The starting design is a 67-residue minibinder that lays its first helix along a largely helical face of an AfsR/SARP family transcriptional regulator from Streptomyces, with its other two helices supporting the interface.

Target sequence: MPVLPAARLTRQTLALLAAYPGQLVPTDVLAEEVAPQEAPGTGRLVVQTAVRELRELFAEALRGGRRRDELLSELPGGYRLETGTGTLDTSDFERYAGAGYRAMEAGDAERAARRLRQALALWSGEAFSGVQAGPRLQLRIDDLERSRRRAVDQWIEAELRAGRDRQLITELVAVIARLRLREPLYERLLEKLHPGNTSQNALTAYWQLRREHPTPAPVWA

Starting design: MSEEERLRDYREAIKLIIEFIEIAYAILDTGDRKKAREVYEKFRPLIKPENREYLKYAYELVLARFQ

Predicted starting complex, target first:
Amino acid sequence: MPVLPAARLTRQTLALLAAYPGQLVPTDVLAEEVAPQEAPGTGRLVVQTAVRELRELFAEALRGGRRRDELLSELPGGYRLETGTGTLDTSDFERYAGAGYRAMEAGDAERAARRLRQALALWSGEAFSGVQAGPRLQLRIDDLERSRRRAVDQWIEAELRAGRDRQLITELVAVIARLRLREPLYERLLEKLHPGNTSQNALTAYWQLRREHPTPAPVWA
Amino acid sequence: MSEEERLRDYREAIKLIIEFIEIAYAILDTGDRKKAREVYEKFRPLIKPENREYLKYAYELVLARFQ
Repeated sequence: MPVLPAARLTRQTLALLAAYPGQLVPTDVLAEEVAPQEAPGTGRLVVQTAVRELRELFAEALRGGRRRDELLSELPGGYRLETGTGTLDTSDFERYAGAGYRAMEAGDAERAARRLRQALALWSGEAFSGVQAGPRLQLRIDDLERSRRRAVDQWIEAELRAGRDRQLITELVAVIARLRLREPLYERLLEKLHPGNTSQNALTAYWQLRREHPTPAPVWA
Repeated sequence: MSEEERLRDYREAIKLIIEFIEIAYAILDTGDRKKAREVYEKFRPLIKPENREYLKYAYELVLARFQ
């Protein structure tokens, strides 16, 4: 296994810390993520080096107005980043989406739609774009993508209950414009829709194929 | 037809319209406008007549993004 470039390892370390803002990430977990082929002692050294570089970057970015240990803390057994990255604040997303789900349970479709739109708007791009994800970050990305999918589904339902038919279509077209379908299956999906099938048989076959070949949720902006 | 049946039909149509929009963007990104129209015509009969206006509206909006 080739040695990973230092800038890549530093970005990977930051990404995993930022994926769990305000939470202790164990040194062993960080090492397994960024240096999985190294002995544990070497992995810890790689992490220590990456953390030092992050503290230098934070100190430069803050112009010395804030100590680096206030943003990135070393604790017994690990490290903690006090805030998330600039691309997604998962705490804010979960708060707004949760408010939307509660509004839906209360029968307030208008409020649910607004809160879910606010939550989805926090996705300014793909989660952790430009970072090579190790297994731990990939699991977190997958979880965040599932959470976004749930929020999209509930947003659609809320808009339907609020009676905003044309507005929903307009919003869907605009959101999907930034998140292109990259699934290579559309030719096979189209074969299920040929005129020889009855409408019900075609729909059944189409949803069957979709379940067998799930597409990752598009990144909504 | 009851209101609950109408909403159920509409939800089904929205799922199909989402799939159509994603497929249409993928096709139109390659410049194949003829195939995009063929896909539209394949989706149209799968949607009940009262909801077909939403598919047509979605298609018009997608086309507008490619001039």

Residues numbered up to 67 below belong to the binder, and those above 150 to the target. Helix 1 meets the target's nonpolar L168, I169, L172, V173 and I176 and pairs charges with E157, R180 and R210. Helix 2 lies against L190, L193 and L203, while helix 3 covers I169 and V173. All structures and outcomes here come from computation, not from measurement.

The first mutant combines Y25F, T30L and D32N. In helix 1, Y25 rests on I176, A177 and R180 and hydrogen-bonds to the backbone of V173, whereas T30 and the loop residue D32 have no lasting target contact. The mutant is expected to be a stronger binder and becomes the working design. The pose shifts, F25 keeps the old ring's neighbours, and L30 reaches L190, L193 and P195, with N32 still unengaged. That added nonpolar contact may explain the gain, although no edit is isolated.

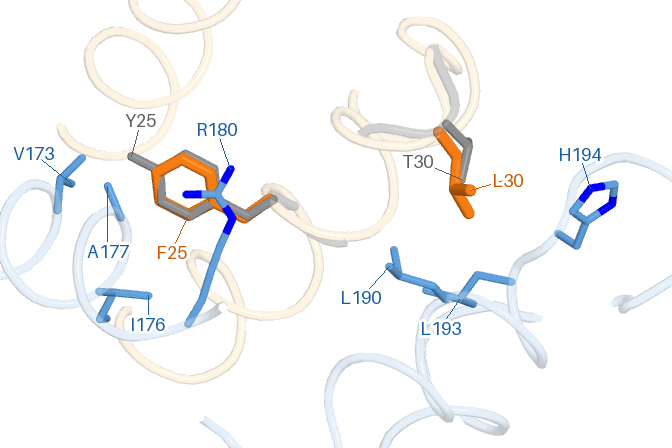
Y25F and T30L near V173, I176, L190 and L193, with the old binder overlaid on the new pose, old side chains gray, new ones orange and target residues blue. The close-ups each come from a single predicted structure, whose polar contacts are dashed; only those that persist from model to model count as bonds in the text.

Y10K replaces a helix 1 tyrosine that touches and hydrogen-bonds to the target's D165. A stronger binder is predicted, and the edit is kept. K10 lies along L160 and forms a salt bridge with D165, so a flexible chain with a charged tip probably suits this spot better than a large ring.

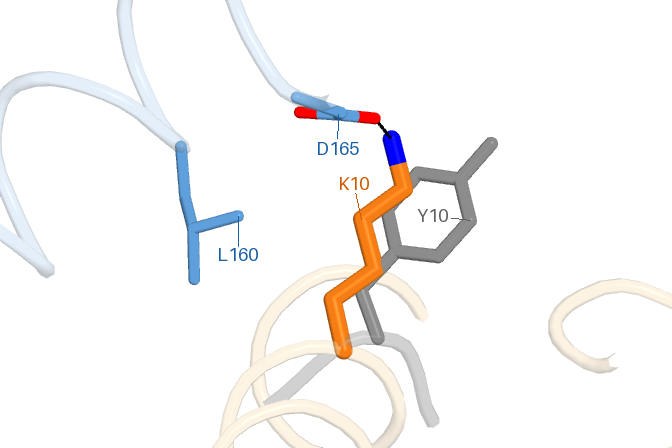
Y10K beside the target's L160 and D165.

E22K and D29K reverse two helix 1 charges, which pair with R210 and R180 respectively. Predicted binding is about the same, and neither edit is kept. K22 sits near the like-charged R210 and K29 loses contact, but the pose shifts and new salt bridges, E19 to R210 and K35 to E187, may compensate.

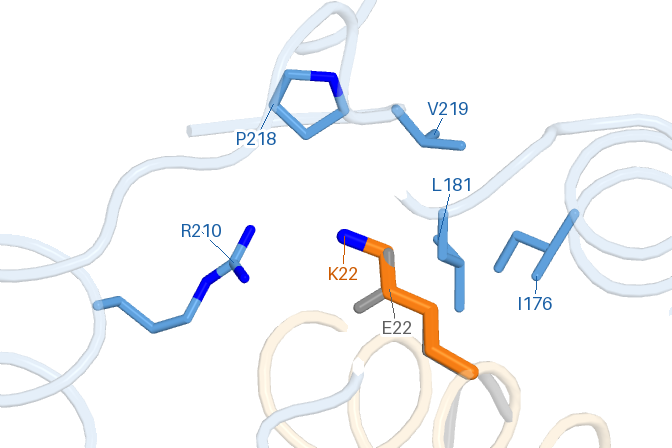
E22K near I176, L181 and R210, with the old binder overlaid on the new pose.

In helix 2, F43Y adds a hydroxyl to a ring resting on L203. The mutant is expected to bind comparably, so F43 stays. Tyrosine touches the same leucine, and its hydroxyl apparently finds no partner on the target.

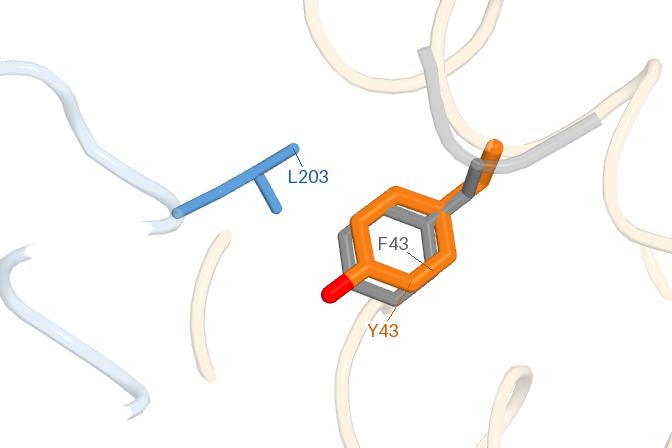
F43Y against the target's L203.

Next come I18F and E22L. I18 touches L172, while E22 contacts I176, hydrogen-bonds to Y206 and pairs with R210. Expected affinity holds level, and the working design stands. F18 now meets I176 and W220, and L22 retains only I176. E19 again picks up R210, perhaps covering the lost charge pair.

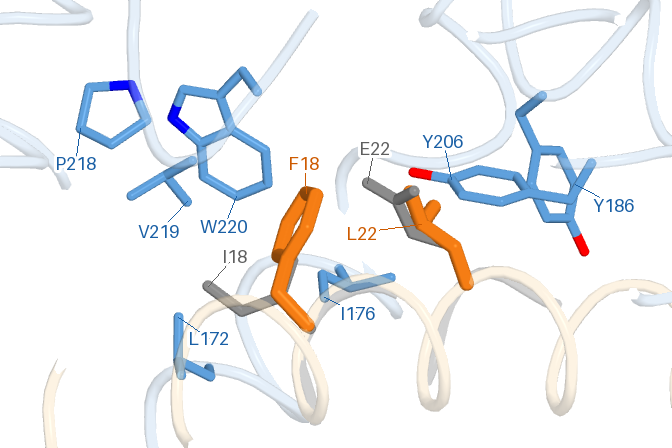
I18F and E22L among L172, I176, Y206 and W220.

K10L and Y57F remove the salt bridge to D165 and a hydrogen bond from helix 3 to T170. The prediction is for neither a stronger nor a weaker binder, and the pair is set aside. L10 still touches L160, and F57 still covers R166 and I169. The earlier gain at position 10 may thus owe more to losing tyrosine than to adding charge.

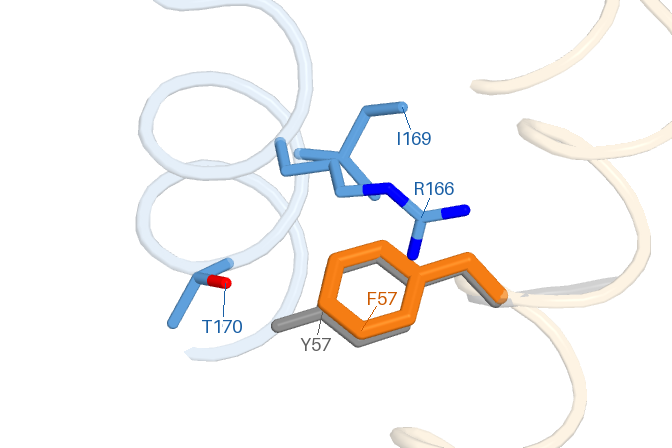
Y57F beside R166, I169 and T170.

L7Y, K10R and I14T alter the early turns of helix 1, where L7 touches L160 and R161, K10 pairs with D165, and I14 nestles among I156, L160, L168 and I169. This mutant is expected to bind about as well and is not adopted. Y7 adds E157, and R10 keeps the salt bridge while hydrogen-bonding to the backbone of L160. These contacts may offset the smaller T14, which only grazes its nonpolar neighbours.

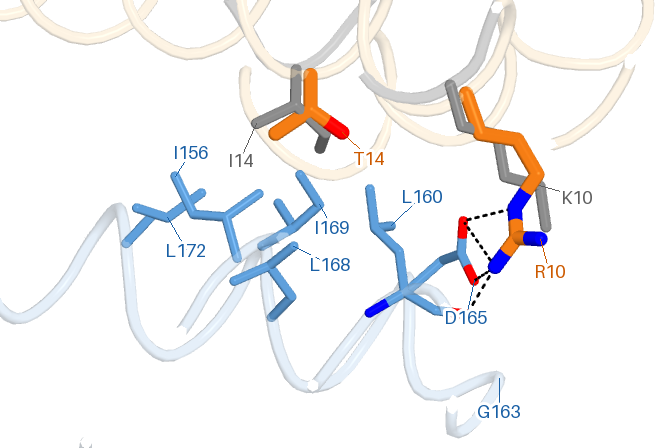
I14T and K10R with I156, L160, D165 and L168.

I21L changes a helix 1 residue lying on V173 and I176, and K35L a helix 2 lysine that just brushes Q200. Together they are expected to make a stronger binder, and both enter the working design. L21 keeps the same partners, while L35 settles against N197, T198 and S199. This new foothold is a plausible cause, though a better fit at position 21 could also contribute.

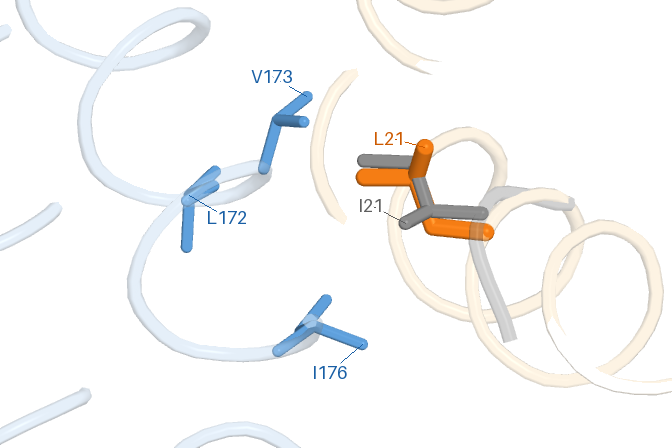
I21L next to L172, V173 and I176.

E22V puts a small nonpolar group in place of the glutamate that engages Y206 and R210. Predicted strength is essentially unchanged, so E22 remains. V22 touches Y206 and P218, and E19 takes up a hydrogen bond to Y206, possibly replacing the lost one.

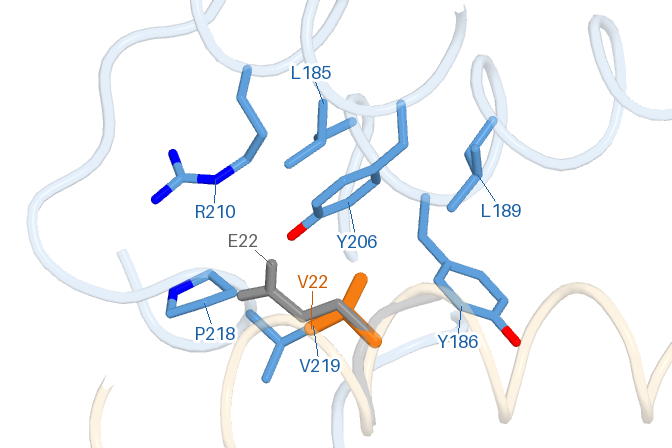
E22V near Y206, R210 and P218.

E22W exchanges that same partner of Y206 and R210 for the largest side chain. An equivalent binder is expected, and the edit is dropped. W22 spreads across I176, R180, E183, Y186 and Y206, but the binder's I18 loses W220 and I23 loses L189, so gains and losses may cancel.

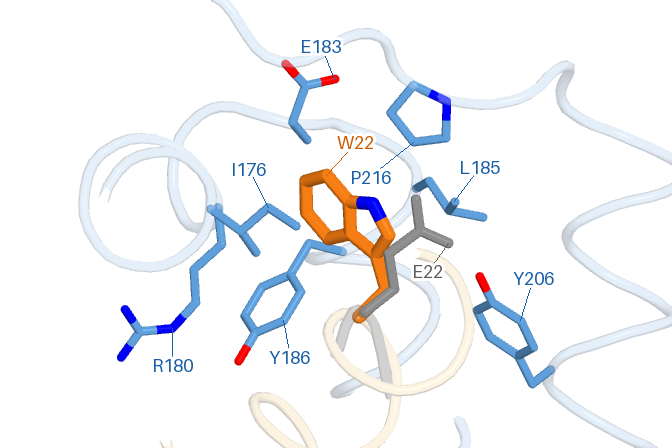
E22W among I176, R180, Y186 and Y206.

L7F, E38H and Y57D span all three helices. L7 lies on L160 and R161, E38 skims S199, and Y57 covers R166 and I169 while hydrogen-bonding to T170. The mutant is expected to be a weaker binder and is discarded. F7 adds E157 and H38 meets L203, but D57 scarcely reaches I169. Since an aromatic residue at 7 and phenylalanine at 57 are tolerated in earlier mutants, losing the ring at 57 is a likely, though unproven, cause.

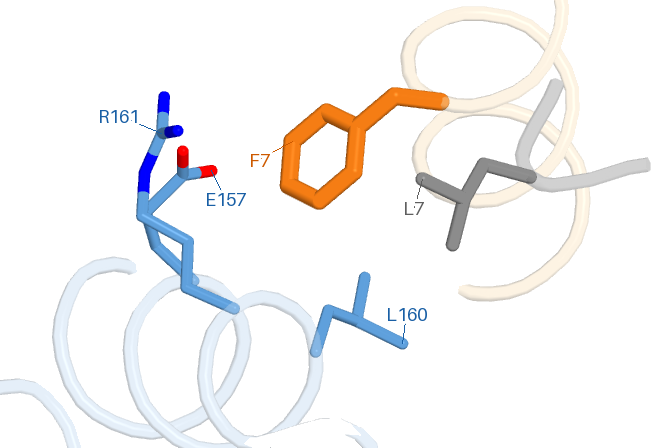
L7F beside E157, L160 and R161.

F25Y restores the hydroxyl on the ring facing V173, I176, A177 and R180, and Y54H shrinks a helix 3 ring that contacts D165 and I169. Modelled binding stays level, leaving the working design as it is. Y25 regains its bond to the backbone of V173, and H54 preserves tyrosine's contacts, including the hydrogen bond to D165. This hints that Y25F is not the main source of the first mutant's gain.

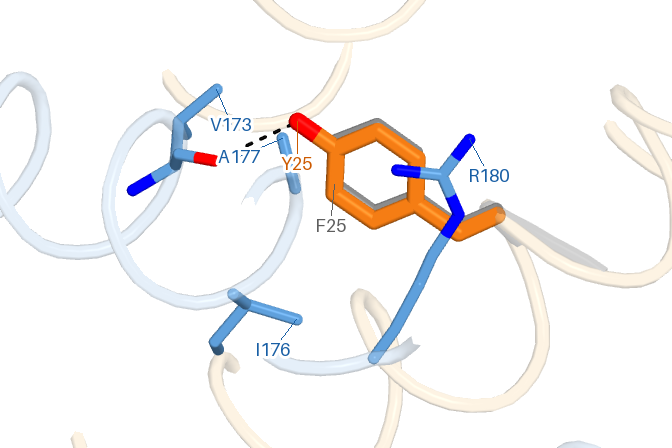
F25Y against V173, I176, A177 and R180.

R11Y removes a helix 1 salt bridge to E157. No real change in affinity is predicted, and R11 is retained. Y11 touches I156 and hydrogen-bonds to D153, while E4 pairs with R161 and K15 with D153, which seems an even trade.

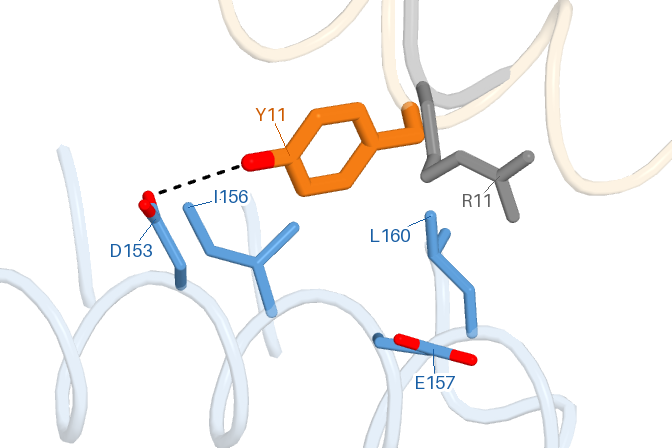
R11Y near D153, I156 and E157.

K10H, E22I and Y54H change both partners of D165 and the glutamate facing Y206 and R210. The mutant is expected to match the working design and does not replace it. H10 keeps L160, I22 keeps Y206, and H54 still hydrogen-bonds to D165. The salt bridges from positions 10 and 22 appear dispensable here.

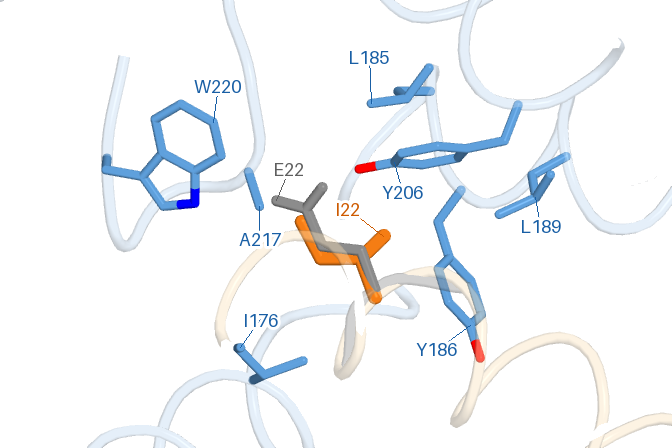
E22I among L185, Y186, L189 and Y206.

K10W, I18M and L21F run along helix 1, where K10 meets L160 and D165, I18 meets L172, V219 and W220, and L21 meets V173 and I176. A far weaker binder is expected, and the edits are rejected. W10 adds I169, M18 turns to I156, L172 and I176, and F21 holds V173 and I176 while F25 loses both. Bulky rings may crowd the helix out of position, though no single edit can be blamed.

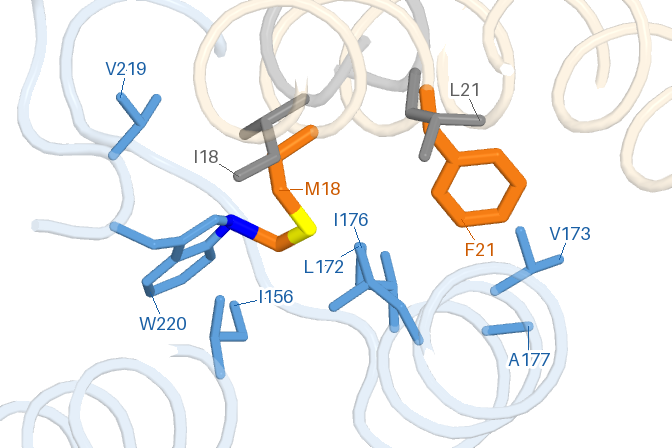
I18M and L21F with I156, L172, V173 and I176.

I14W enlarges the side chain tucked among I156, L160, L168 and I169. This edit alone is predicted to give a much weaker binder, so I14 stays. W14 adds D165 and L172, yet farther along the helix E22 loses Y206 and R210. The ring is probably too large to let the helix seat properly, despite having more neighbours.

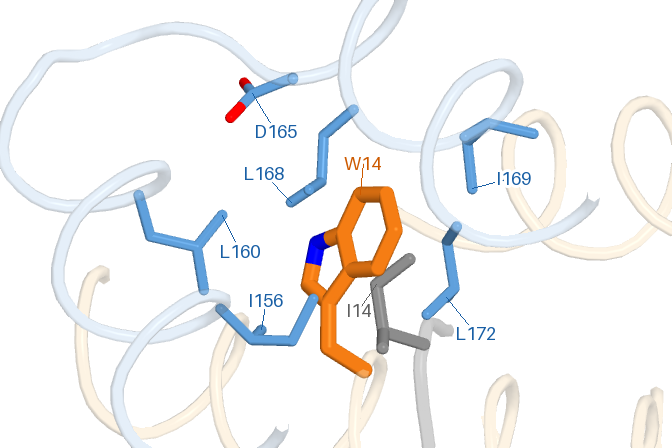
I14W among I156, L160, L168, I169 and L172.

E22P places proline within helix 1, removing the glutamate's bonds to Y206 and R210. Binding is expected to be much the same, and the edit is not taken forward. P22 still touches Y206, which hydrogen-bonds to the backbone of E19. Proline usually strains a helix, and the contacts do not fully explain this tolerance.

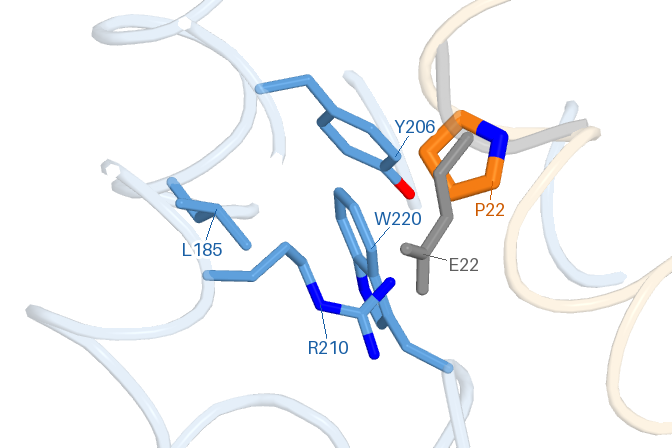
E22P near L185, Y206, R210 and W220.

K42D reverses the charge of a helix 2 residue lying against S199 and L203. The prediction is a binder of similar strength, so K42 remains. D42 keeps L203 and hydrogen-bonds to S199, and with both partners uncharged, the sign of the charge probably matters little.

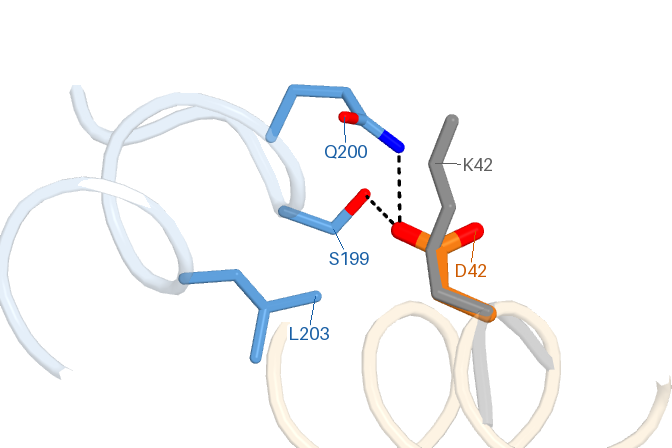
K42D beside S199, Q200 and L203.

The best design overall carries Y10K, I21L, Y25F, T30L, D32N and K35L. It is expected to be a far stronger binder than the start, and its interface is modelled with confidence.

Final design: MSEEERLRDKREAIKLIIEFLEIAFAILDLGNRKLAREVYEKFRPLIKPENREYLKYAYELVLARFQ

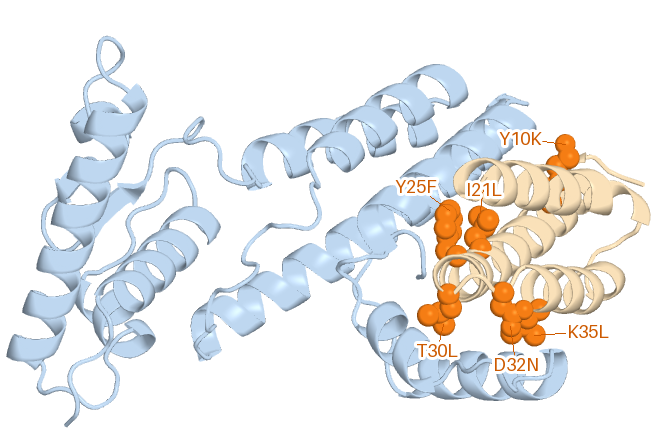
The final complex, with the target pale blue, the binder pale orange and side chains that differ from the start as orange spheres.

Against this target, the predictions favor a helix 1 with medium-sized aliphatic residues at binder positions 14, 18 and 21 and an aromatic ring at 25, covering the target's nonpolar face from I156 to A177. They favor the combinations that bring leucine to 30, against L190 and L193, and to 35, against N197 through S199. Lysine beats tyrosine at 10, though its charge seems optional. On helix 3, rings at 54 and 57 keep I169 covered.

Position 22 accepts very different side chains, and individual salt bridges appear replaceable. The predictions argue against tryptophan at 14 and, less certainly because the edits come in groups, against large rings at 10 and 21 or a short acidic residue at 57.